# Reshaping a minibinder for a bacterial HPr domain-containing protein

Our target is a bacterial HPr domain-containing protein: MIQEHITIQNKLGLHTRAAAKLVDTAKKFSSRIELTYRNRTVDCKSIMGLITLGAQKNHVLDVTISGEDEKEALNAIKKIVDEKFGED

We start from this minibinder: GIPLSAIKRAIWEFMKGIASKFKAGEIKKFEKVFKAIAKIIEKILKKILSKEDMKDLKEFFKLLKETLVKEIKANQ

Modelled complex:
């Protein structure tokens, strides 16, 4: 089990299009991936959960990853967040 | 102002309730009802939301409809 922090870096934050890209990335992995922000925990493979989370630029999210591919999943999630979901 | 994420959560819960009244054979009827309700919500929120937030809201409605249509089909 991995527990880490990620910081949203794109101008528009975790809006609909960014959330869709994050879901597509998360679904590549068998691990369970959860994001927590302001006491709301959502499945990172749930598009509606992510869209309604409300994370904006510079907000810090807790990420919890559990599974056989948890290290690879973490790396992919950090990469797409660091690349600002291909925005900006 | 009211966070757009809170508005999206409220819309999601409302539209889930409506979708639960439809069966797989009624998808086209659901889509017509969804479109009518979404148009009303957009018209109201256009007075409050920025152009950027309105664009995001329209993308949200597209994904919400797709998600709910899948849920209606899965419950049959």
């Amino acid at each position: 089990m991995i527990q880490e922090h990620i910081t949203i870096q794109n101008k528009l934050g975790l809006h609909t299009r960014a959330a869709a890209k994050l879901v597509d990335t998360a679904k590549k992995f068998s691990s369970r991936i959860e994001l927590t922000y302001r006491n709301r925990t959502v499945d990172c493979k749930s598009i509606m959960g992510l869209i309604t989370l409300g994370a904006q630029k510079n907000h810090v999210l807790d990420v919890t990853i559990s599974g056989e591919d948890e290290k690879e999943a973490l790396n992919a999630i950090k990469k797409i967040v660091d690349e600002k979901f291909g925005e900006d | 102002g009211i966070p757009l994420s809170a508005i999206k959560r409220a819309i999601w819960e409302f539209m889930k309730g409506i979708a639960s009244k439809f069966k797989a054979g009624e998808i086209k009827k659901f889509e017509k009802v969804f479109k009518a309700i979404a148009k009303i919500i957009e018209k109201i929120l256009k007075k409050i939301l920025s152009k950027e937030d309105m664009k995001d809201l329209k993308e949200f409605f597209k994904l919400l409809k797709e998600t709910l249509v899948k849920e209606i089909k899965a419950n049959q």

Every complex here is a computed model, so each binding outcome is a prediction rather than a measurement.

## 1. W12Y/E59D

We begin with W12Y/E59D, which is predicted to boost binding. On the binder's first helix, tyrosine keeps tryptophan's contact with target M48 but lets go of T52. On its third helix, the shorter aspartate preserves the salt bridge to target R17 and now also nestles against it. That closer fit may help, though either replacement could be responsible. This mutant becomes our working design.

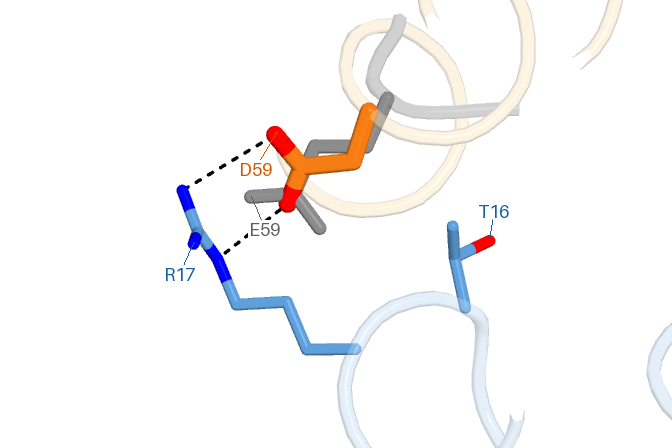
E59D beside target T16 and R17, with the old side chain gray, the new one orange and target residues blue. The close-ups each come from a single predicted structure, whose polar contacts are dashed; some don't hold up in repeat predictions, and the text doesn't count them.

## 2. K8I/F60G

With K8I/F60G, the modelled interface deteriorates sharply. Binder K8 normally hydrogen-bonds to target T16, while F60 lies against target M48 and I51. Isoleucine cannot make that bond, and glycine removes the ring and may loosen the helix. No reliable complex emerges, so we keep neither.

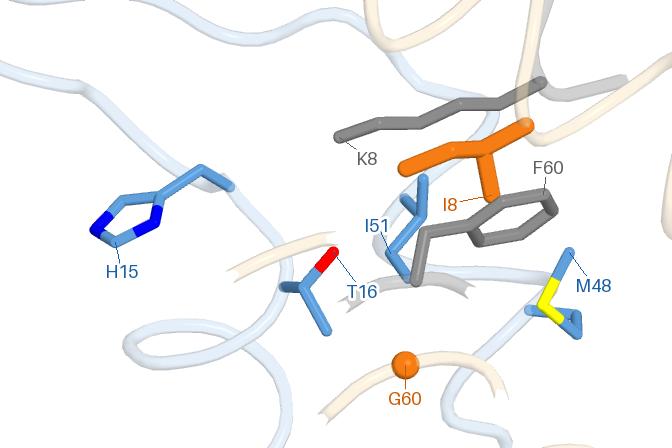
K8I/F60G with target H15, T16, M48 and I51.

## 3. D56E/D59E

Now we lengthen two acids, D56E/D59E, and the mutant is less likely to bind, by the model. E56 still hydrogen-bonds to target T16, and E59 still pairs with target R17. However, the binder's backbone bond to T16 disappears, as does K8's bond to it. The site seems to suit shorter acids, and the aspartates stay.

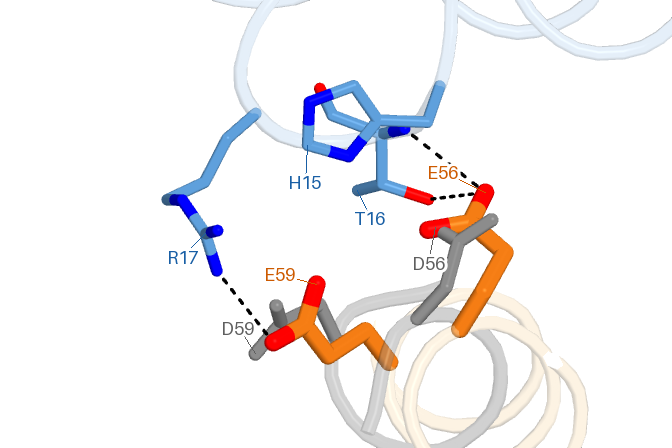
D56E/D59E near target H15, T16 and R17.

## 4. S5Y/L63D

S5Y/L63D leaves predicted binding about the same. The tyrosine reaches target G54, which serine only grazes. Aspartate at 63 keeps leucine's contact with target I47 but loses T16, while binder D56 gains a hydrogen bond to target H15. Gains and losses may cancel, and the working design stands.

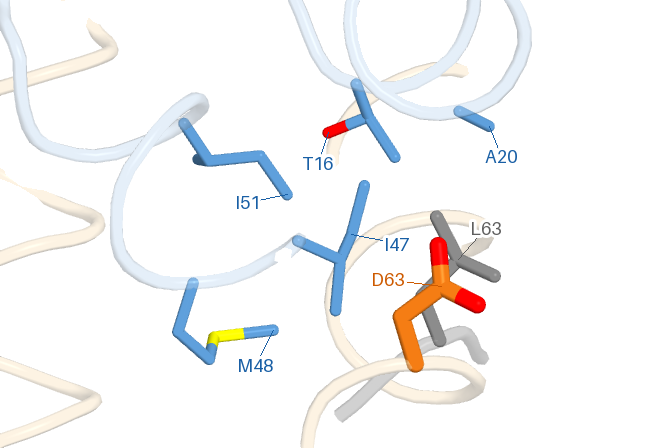
L63D among target T16, A20, I47, M48 and I51.

## 5. K8L/D56E

The calculation strongly disfavors K8L/D56E. Both original residues hydrogen-bond to target T16, and the mutant finds no convincing placement. Remember that D56E still docked in mutant 3, so suspicion falls on losing the lysine, or on the combination. We discard both.

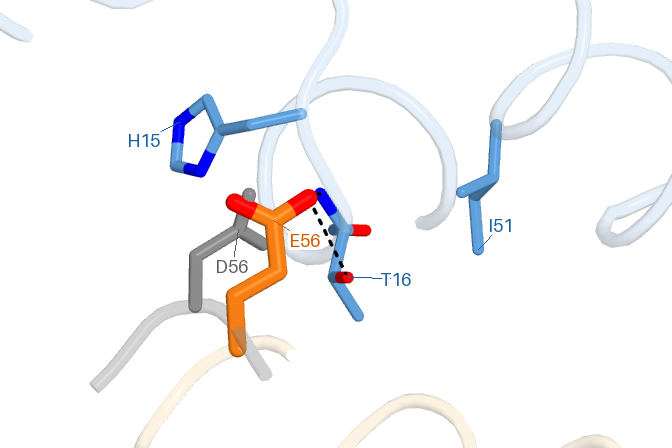
D56E alongside target H15, T16 and I51.

## 6. F60I/L64V

Next comes F60I/L64V, predicted to diminish binding greatly. In the working design, both third-helix residues touch target M48, and F60 also meets target I51. Smaller, beta-branched side chains probably cover this greasy patch poorly, though we have no trustworthy structure to check. F60 and L64 remain.

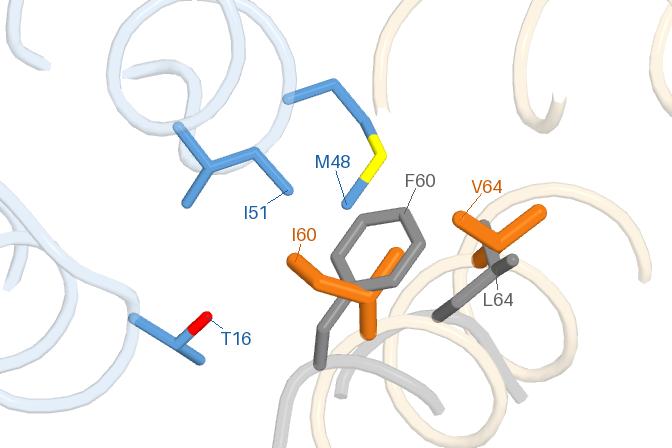
F60I/L64V facing target T16, M48 and I51.

## 7. K8M/D56S

By the model, K8M/D56S is far less likely to bind. Methionine has roughly lysine's reach without its amino group, and serine lacks aspartate's carboxylate. The hydrogen bonds to target T16 plausibly suffer, but the binder's position is too uncertain to tell. We set this mutant aside.

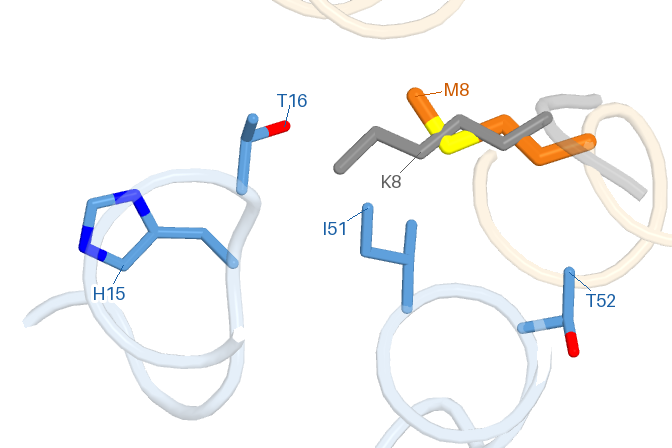
K8M with target H15, T16, I51 and T52.

## 8. R9Y/D56Q

R9Y/D56Q makes the modelled interface deteriorate severely. R9, on the first helix, ordinarily bonds to the backbone of target T52, while D56 grips target T16. With both replaced and no dependable complex to inspect, we cannot divide the blame. Neither goes forward.

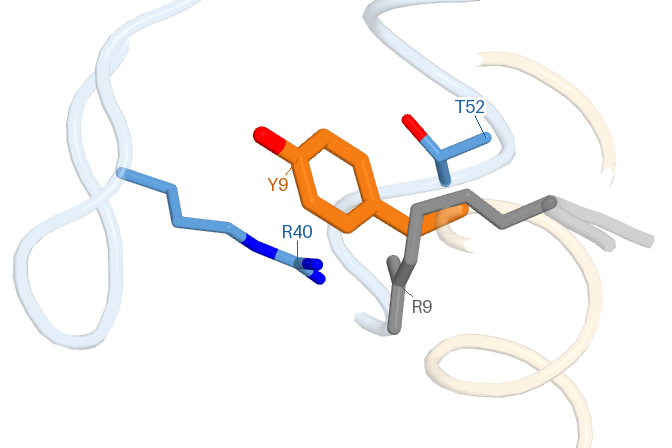
R9Y near target R40 and T52.

## 9. S5N/D59E

The pair S5N/D59E is disfavored by the calculation. Asparagine meets target G54, and glutamate retains the salt bridge to target R17 but loses aspartate's close fit against it. Mutant 3 shares D59E and also falls behind, which suggests that length matters here, although neither isolates it. We keep the working design.

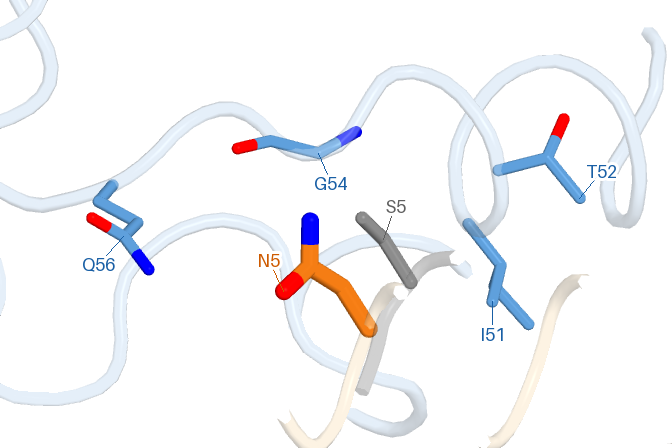
S5N beside target I51, T52, G54 and Q56.

## 10. D56H/L63N

For D56H/L63N, predicted binding diminishes steeply. Histidine puts a bulky ring where a small acid bonds to target T16, and asparagine makes the contact with target I47 polar. The model cannot place this binder securely. Since position 63 tolerated aspartate in mutant 4, D56H is the likelier culprit, but we drop both.

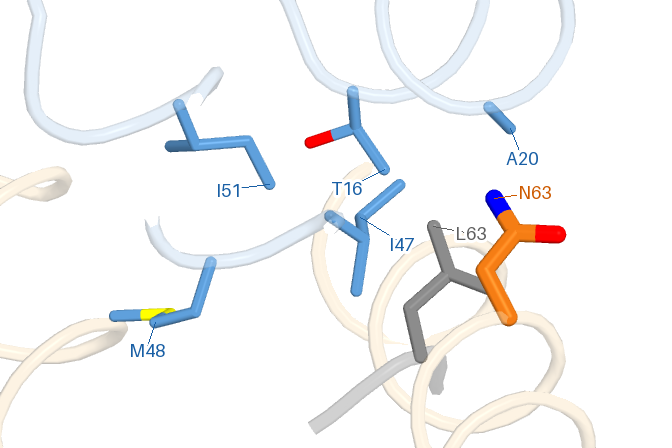
L63N amid target T16, A20, I47, M48 and I51.

## 11. E52S/K55D

We turn to E52S/K55D, and the modelled interface improves. Position 52 only brushes target L12, before and after. K55, however, holds a positive charge near target R17, whereas aspartate makes no lasting target contact. The benefit may therefore come from relieving repulsion. Both replacements join the working design.

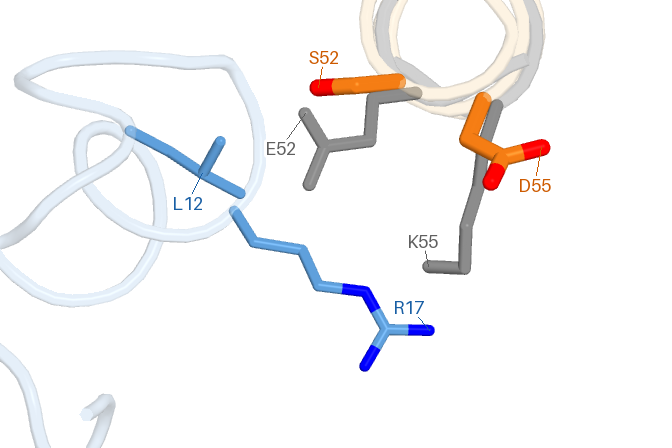
E52S/K55D with target L12 and R17.

## 12. K8Y/R9S

K8Y/R9S is predicted to diminish binding substantially. Tyrosine still leans on target I51 but lacks lysine's hydrogen bond to T16. Serine gives up arginine's bond to the backbone of target T52, and binder D56 loses its own backbone bond to T16. Its new bond to target H15 apparently cannot compensate, so we reject the pair.

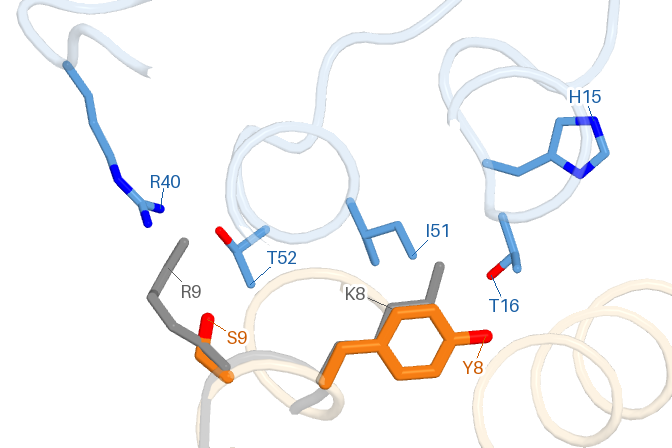
K8Y/R9S opposite target H15, T16, R40, I51 and T52.

## 13. Y12W/D59H

Y12W/D59H is heavily disfavored by the calculation. Tryptophan recovers its contact with target T52, but histidine loses the salt bridge to target R17, and binder D56 slips away from target H15. The missing negative charge is the most plausible cause. Y12 and D59 stay.

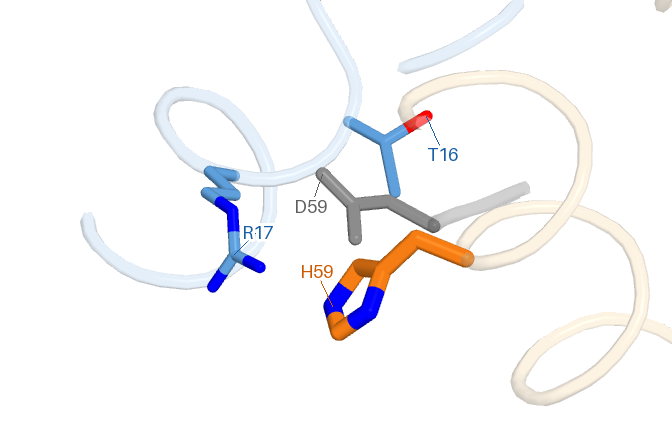
D59H next to target T16 and R17.

## 14. D56L/D59N

With D56L/D59N, the design is much less likely to bind, by the model. Leucine's side chain cannot hydrogen-bond to target T16, and asparagine cannot form a salt bridge with target R17. No credible arrangement appears, consistent with these acids anchoring the third helix. We retain them.

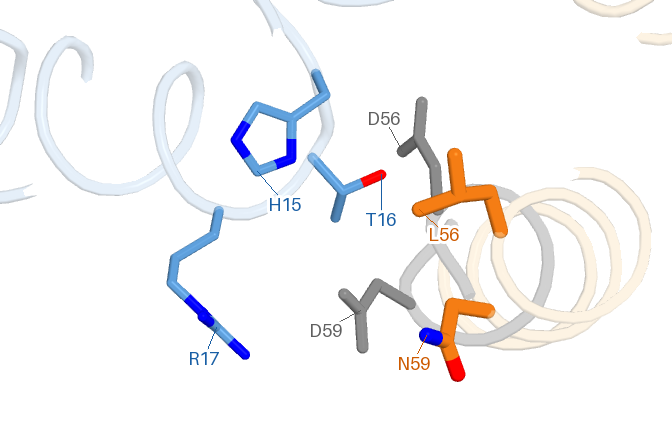
D56L/D59N beside target H15, T16 and R17.

## 15. Y12R/L64F

Under Y12R/L64F, the modelled interface deteriorates. Phenylalanine touches target M48, as leucine does. Arginine trades tyrosine's packing against M48 for hydrogen bonds to that residue's backbone and to target T52. Covering the methionine may be worth more than those polar contacts, and the working design is unchanged.

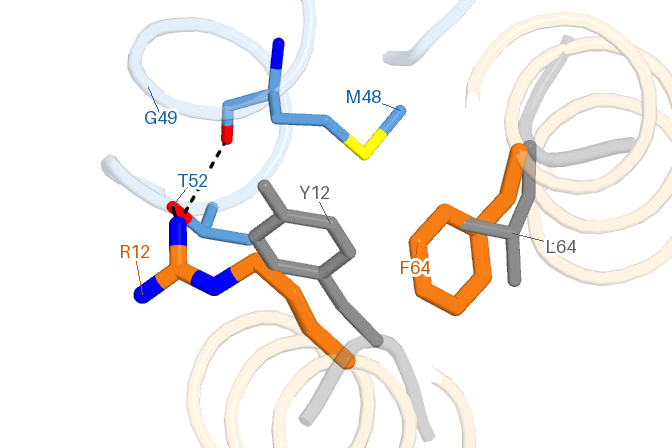
Y12R/L64F around target M48, G49 and T52.

## 16. R9T/T67L

R9T/T67L is favored by the calculation. Threonine surrenders the bond to target T52 but removes a positive charge near target R40. Leucine only skims target I47 and M48. Elsewhere, binder F60 gains contact with T16, while L64 leaves M48 and D56 loses its backbone bond to T16.

These mixed contacts do not clearly explain the gain. Reduced repulsion may contribute; if so, the partner replacements or a poorer fit outweighed it when R9 was replaced in mutants 8 and 12. We carry both forward.

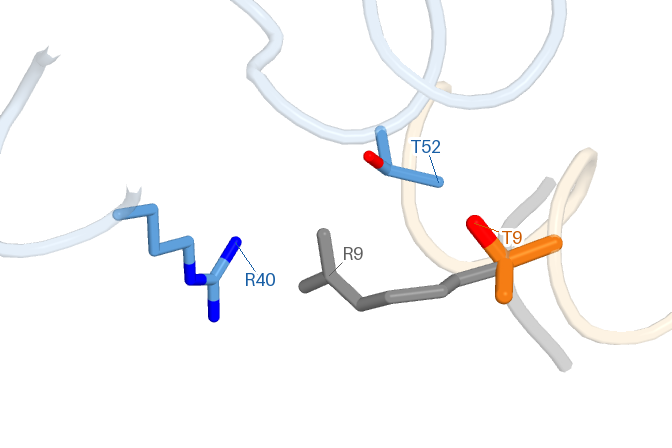
R9T alongside target R40 and T52.

## What this target wants

Our best design combines R9T/W12Y/E52S/K55D/E59D/T67L and is, by the model, far more likely to bind than the starting one.

Here is its sequence: GIPLSAIKTAIYEFMKGIASKFKAGEIKKFEKVFKAIAKIIEKILKKILSKSDMDDLKDFFKLLKELLVKEIKANQ

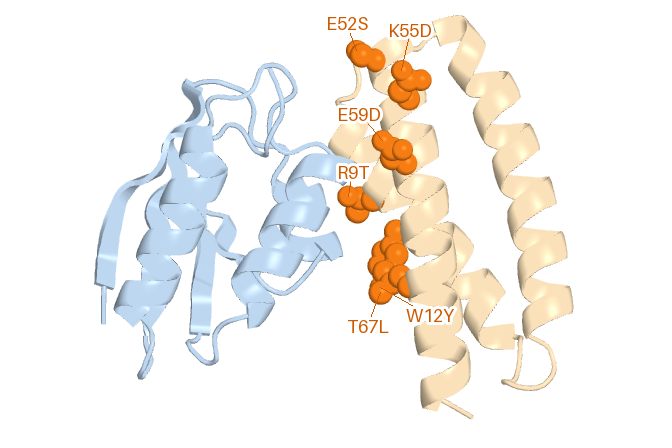
The final complex, with the target pale blue, the binder pale orange and side chains that differ from the start as orange spheres.

So what should you take away? The predictions favor polar partners around target T16 and R17: lysine at binder position 8 and aspartate at 56 to hydrogen-bond with the threonine, and aspartate at 59 to pair with the arginine.

They also favor hydrophobic cover next door, with binder Y12 on target M48, and F60 across target T16, M48 and I51. Binder L63 meets target T16 and I47, though that position seems more forgiving.

Finally, they argue against lengthening or neutralizing the acids at 56 and 59, making position 8 hydrophobic, shrinking F60, or placing positive charges near target R17 and R40. Because the replacements always come in pairs, each preference at a single position remains an inference.